The target is an ankyrin repeat domain-containing protein from Roseobacteraceae, possibly one domain of the full chain. Its site spans helices and loops, mixing aromatic, aliphatic and charged side chains.

Target sequence: MRNVHAQRGQALKEDPPDIFKAARDNDILELRMAIEDGQSLQTTQIATGFTPVHVAAMRGSVTFIKVAMELDPDTSWMQDIALRTPFDHAAARRDREAMKYLHLAMYPGV

Starting design, a 67-residue minibinder: MSEEEEDALYDGMIRLYEIYRREVEEERERSRGASPEELRRRIEEIFRRTRERYKEFIREQRRKLRQ

All structures and outcomes here are computed, and no binding has been measured. Each step makes one substitution in the binder and is compared with the best design so far.

The first step, Y17F, is predicted to be inconsequential. On the first helix, phenylalanine lies against the target's D88, A91 and A92 just as tyrosine does, suggesting that the hydroxyl adds little. Y17 stays.

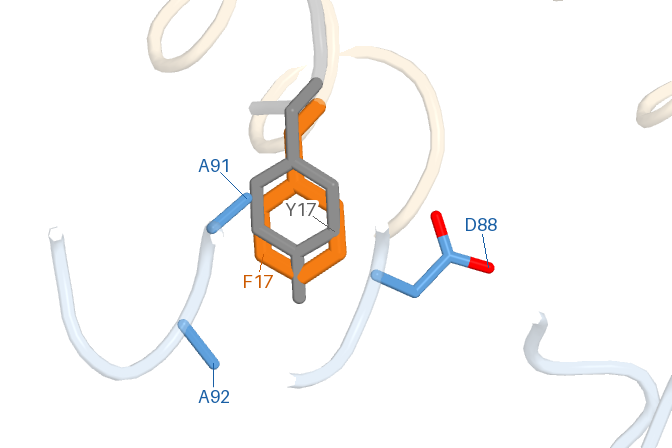
Y17F beside target D88, A91 and A92, with the old side chain gray, the new one orange and target residues blue. These views use one predicted model apiece and draw its polar contacts as dashes; some don't hold up in repeat predictions, and the text doesn't count them.

Y20Q, on the same helix, is a large gain for predicted binding and is carried forward. Tyrosine only grazes the target's L83 and D88, whereas glutamine hydrogen-bonds to D88. A flexible amide probably suits this carboxylate better than a bulky ring does.

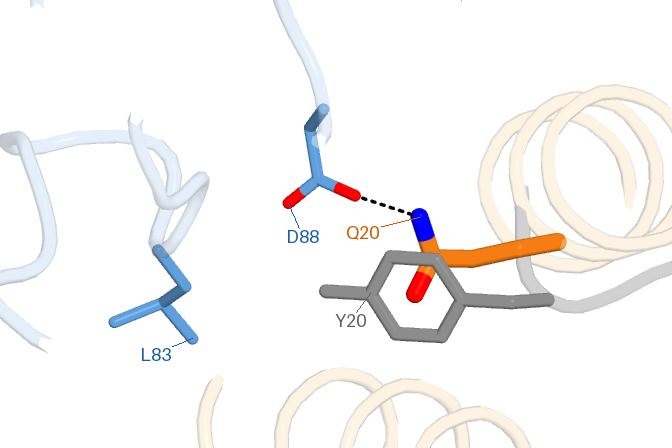
Y20Q with target L83 and D88.

Carrying Y17I, the binder falls far below the best design so far in the model. The ring's contacts with target D88, A91 and A92 give way to a complex that cannot be placed reliably. A β-branched side chain may fit poorly where a flat one lies.

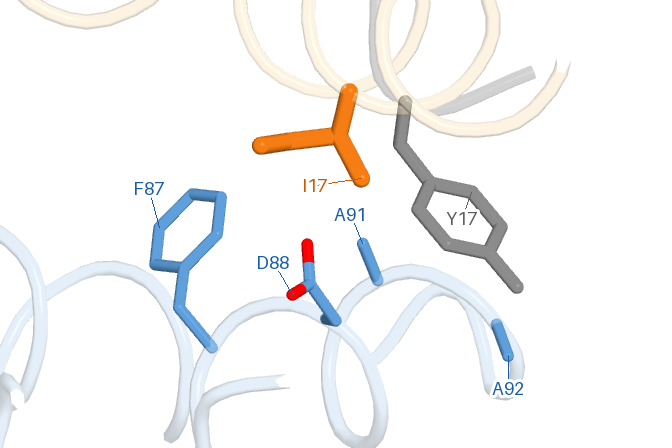
Y17I with target F87, D88, A91 and A92.

The K55E variant is predicted to be a much weaker binder. Both side chains, on the second helix, rest against the target's Y107, while the binder's D7 loses some contact with target R96. Lysine's longer, cationic chain may suit the aromatic ring better, though the contacts hardly explain so large a loss.

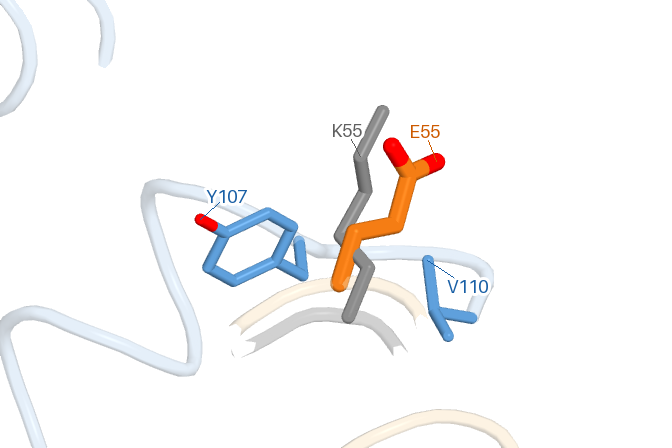
K55E with target Y107 and V110.

For D7S, the computed effect is negligible, and D7 stays. Early in the first helix, aspartate's salt bridge to target R96 becomes a hydrogen bond from serine, so a neutral polar partner seems sufficient.

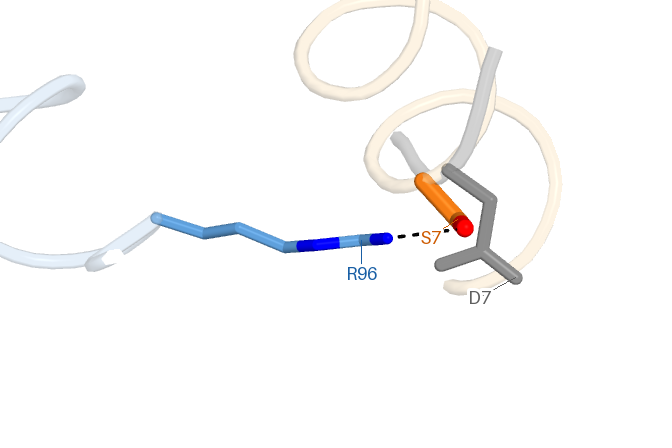
D7S with target R96.

E18S amounts to a large loss in predicted binding. Glutamate reaches from the first helix to form a salt bridge with target R94. Serine, short and uncharged, makes no lasting contact with the target.

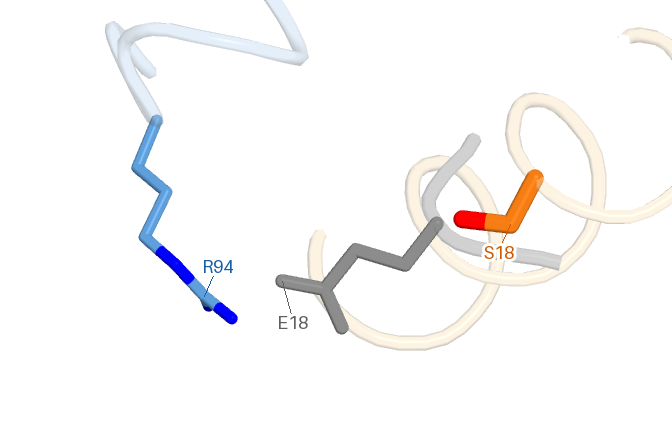
E18S with target R94.

With Y10N, the binder is expected to perform far worse. Tyrosine spreads from the first helix across target R96, M99, K100 and H103, while asparagine reaches only R96. A new salt bridge from binder E6 to target K100 apparently cannot replace that broad surface.

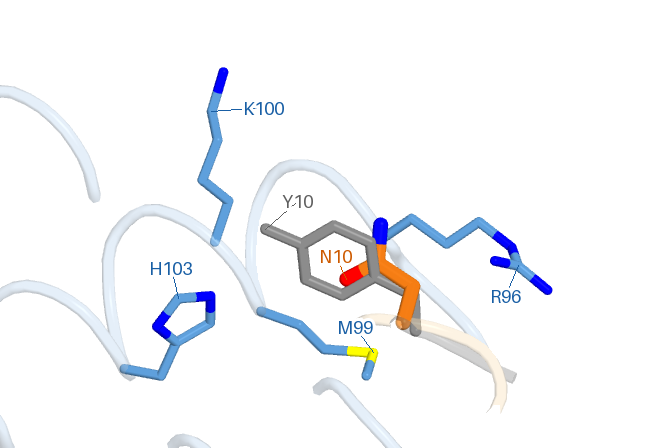
Y10N with target R96, M99, K100 and H103.

The Y17L variant is a far weaker binder in the prediction. Leucine leaves target A91 and A92, touching F87, D88 and M106 instead. The binder shifts, with E3 and E6 gaining target R96 while I14 and E18 lose target R94. As with isoleucine, a branched aliphatic group seems a poor replacement for the ring.

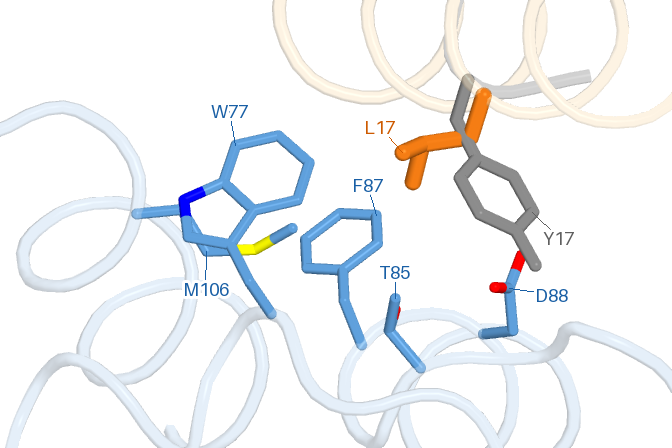
Y17L with target W77, T85, F87, D88 and M106, the old binder laid onto the new pose.

Y17N is modelled as making little difference and is not kept. Asparagine hydrogen-bonds to target D88 and still touches A91. The tolerated residues here all end in a planar group, which suggests that shape matters more than hydrophobicity.

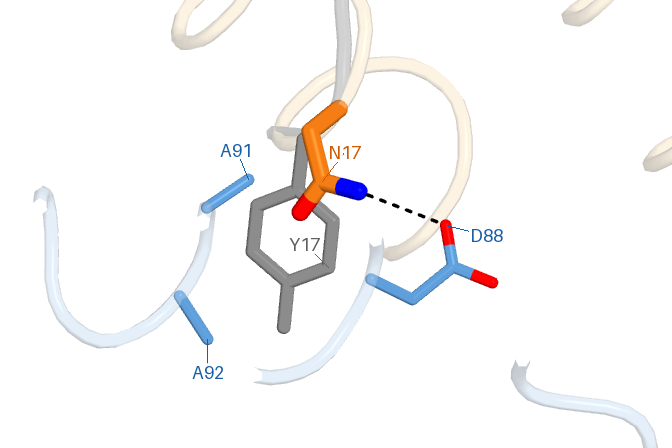
Y17N with target D88, A91 and A92.

M13V is a loss for predicted binding. Methionine extends from the first helix to target F87, M99 and H103, but valine misses H103. Neighbouring contacts rearrange, and the salt bridge from binder D7 to target R96 breaks. Valine is probably too short to fill this space.

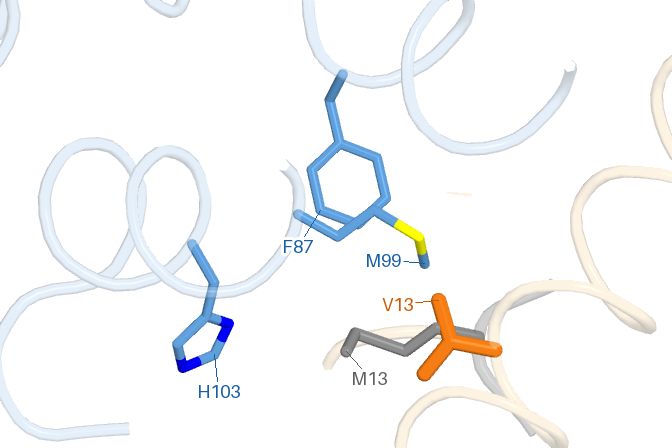
M13V with target F87, M99 and H103.

Bearing E3Y, the binder roughly matches the best design so far in the model. Neither residue, near the start of the first helix, engages the target consistently, and E3 stays.

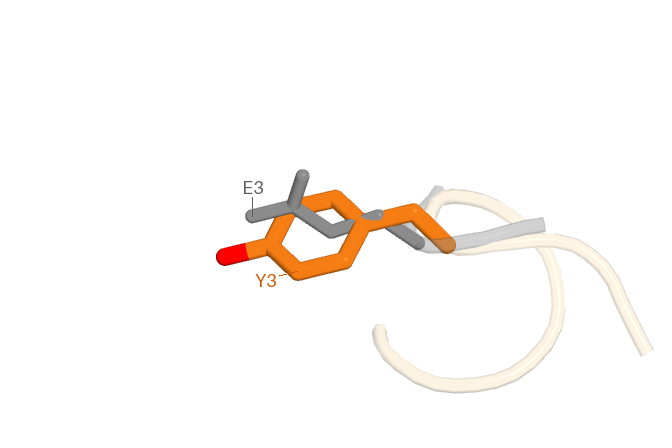
E3Y, with no target residue close enough to be drawn.

The R51Y variant is expected to bind much more weakly. Arginine on the second helix lies against target W77 and Y107, whereas tyrosine yields no dependable binding arrangement. A flexible cation plausibly suits these aromatic rings better than another rigid ring does.

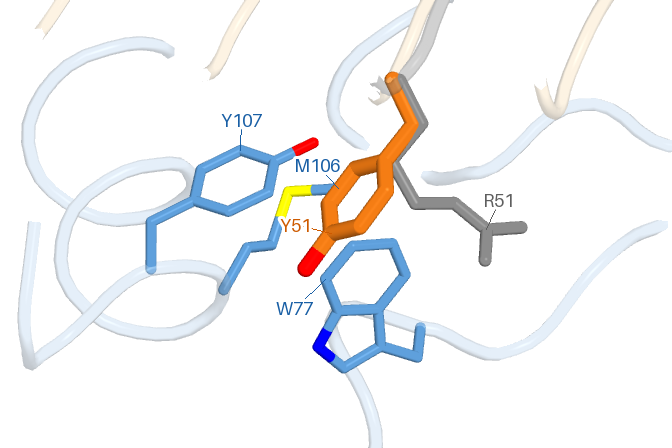
R51Y with target W77, M106 and Y107, the variant laid onto the earlier design's pose.

D7R is computed to be detrimental. Aspartate's salt bridge to target R96 is replaced by a glancing contact, although binder Y10 gains a hydrogen bond to target H103. Since serine is tolerated, the likely cause is added bulk or repulsion between the arginines.

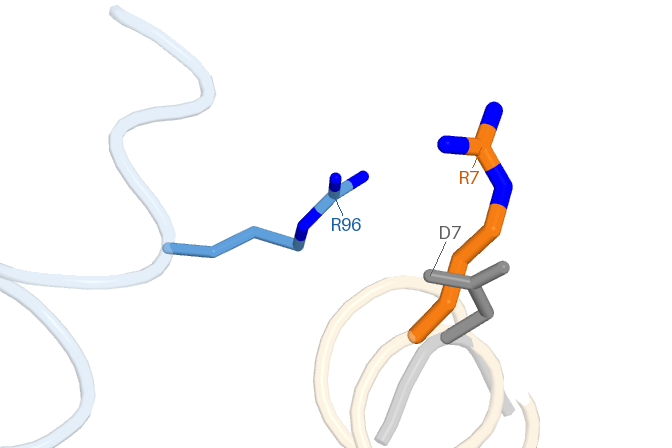
D7R with target R96.

M13Y is a gain for predicted binding and is carried forward alongside Y20Q. Tyrosine keeps target F87 and M99, trades H103 for A91, and hydrogen-bonds to D88, a bond that binder Q20 now gives up. Binder Y54 engages target H103, and binder I14 reaches target A91. The ring appears to fill the hydrophobic patch while its hydroxyl satisfies the carboxylate.

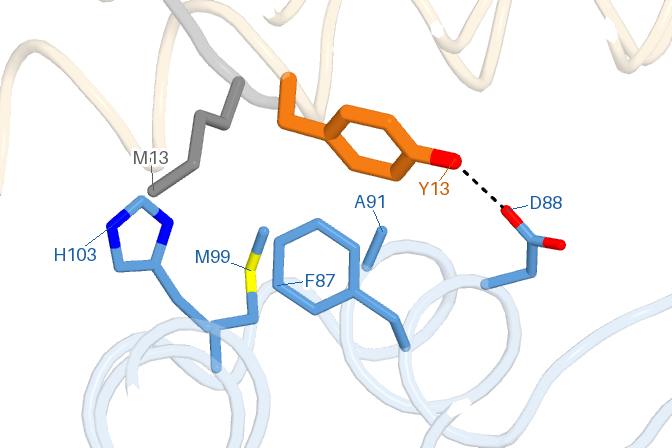
M13Y with target F87, D88, A91, M99 and H103.

With I46V, modelled binding falls well short of the best design so far, and the binder's position becomes uncertain. I46, on the second helix, has no regular target contact, so the interface offers no explanation. It may support packing between the binder's helices.

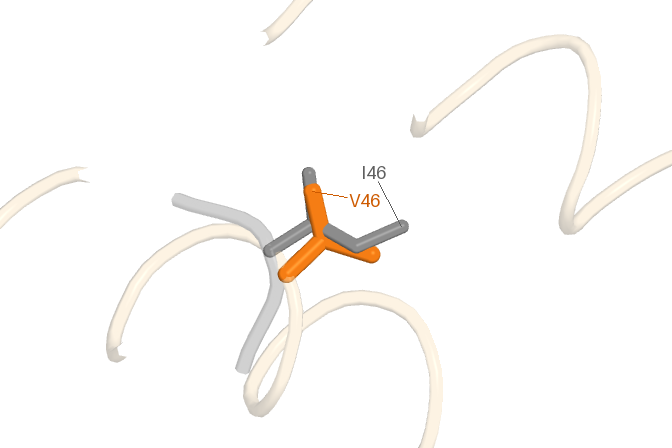
I46V, the variant laid onto the earlier design's pose, with no target residue close enough to be drawn.

The E44V variant is predicted to be much the weaker binder. Glutamate on the second helix rests against target L83, but with valine no reliable complex emerges. Its shorter reach or lower helix propensity may outweigh the added hydrophobicity.

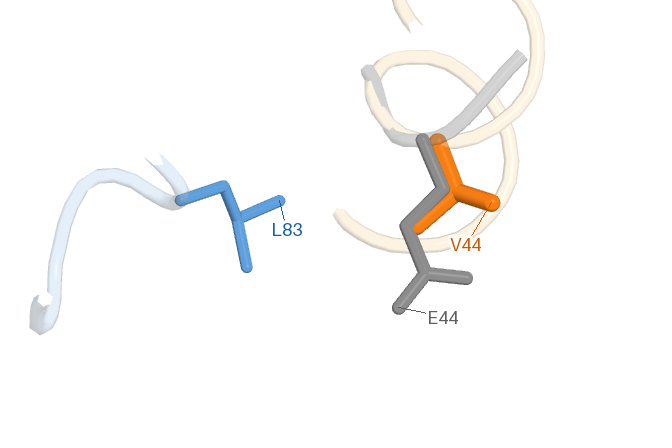
E44V with target L83, the variant laid onto the earlier design's pose.

L16I is strongly detrimental in the prediction. Neither residue on the first helix holds a target contact, yet binder F47 loses touch with target R84. The effect is presumably indirect, perhaps through β-branching that disturbs the binder's core.

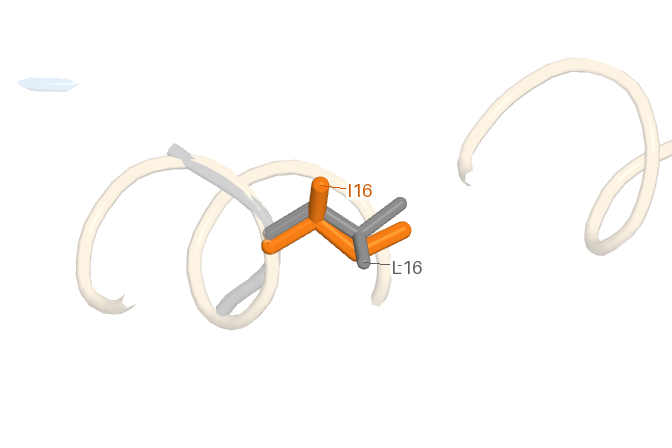
L16I, with no target residue close enough to be drawn.

E18A comes out as a loss for predicted binding. Alanine gives up the salt bridge to target R94, and binder I43 slips off target L83. The penalty is milder than serine's, possibly because alanine favors helices, though the two are tested in different backgrounds.

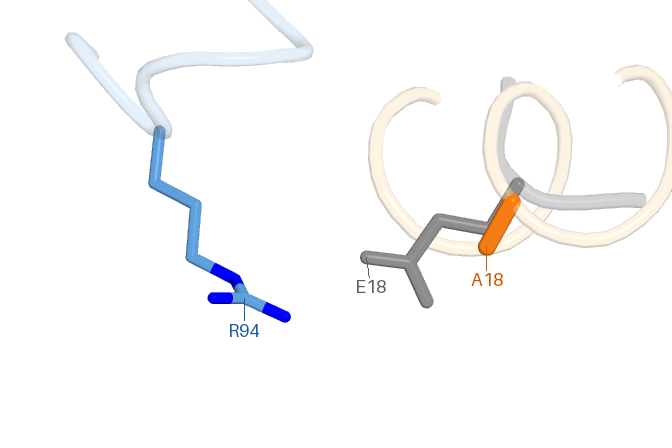
E18A with target R94.

Carrying E44Q, the binder is expected to perform about as well as the best design so far, and E44 stays. Glutamine retains target L83 and hydrogen-bonds to target Q79, suggesting that the charge is dispensable. Binder E18 loses its salt bridge to target R94, which may offset the new bond.

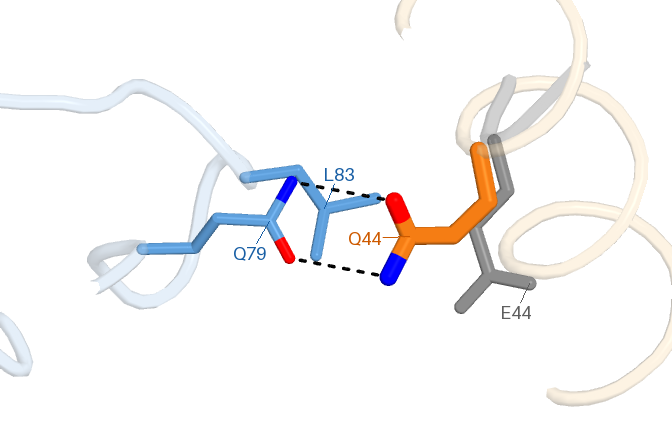
E44Q with target Q79 and L83.

The best design overall carries M13Y and Y20Q. It has a confidently modelled interface and is predicted to bind far better than the starting design.

Final sequence: MSEEEEDALYDGYIRLYEIQRREVEEERERSRGASPEELRRRIEEIFRRTRERYKEFIREQRRKLRQ

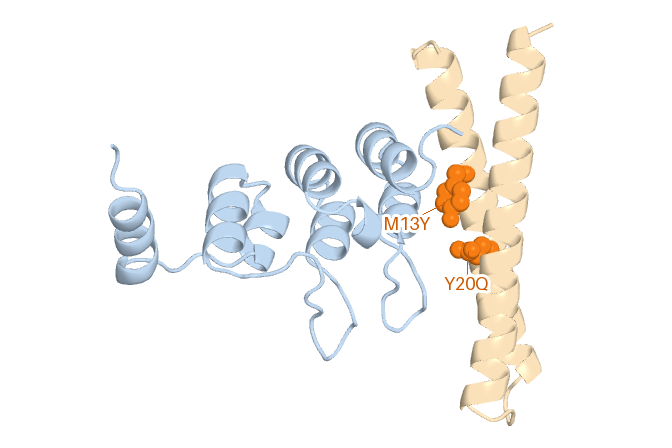
The final complex, with the target pale blue, the binder pale orange and the side chains that differ from the start as orange spheres.

On the binder's first helix, the predictions favor a broad aromatic at position 10, covering target R96, M99, K100 and H103, and tyrosine at 13, spanning target F87, A91 and M99 while bonding to D88. Position 17 accepts a ring or planar amide, and position 20 does better with glutamine than tyrosine. Binder D11 and E18 supply acidic partners for target R96 and R94, with I14 providing hydrophobic contact nearby, though D11 and I14 are untested.

On the second helix, the predictions favor long basic side chains at 51 and 55, against target W77 and Y107, and glutamate or glutamine at 44, beside target L83. Binder I43, F47, Y54, I58 and R62 complete the modelled interface but are also untested.

The predictions argue against arginine at binder position 7, shorter side chains at 10, 13 or 18, branched aliphatics at 17 or 44, tyrosine at 51 and glutamate at 55. They also favor leaving L16 and I46 intact, since even conservative substitutions there are costly despite the absence of stable target contacts.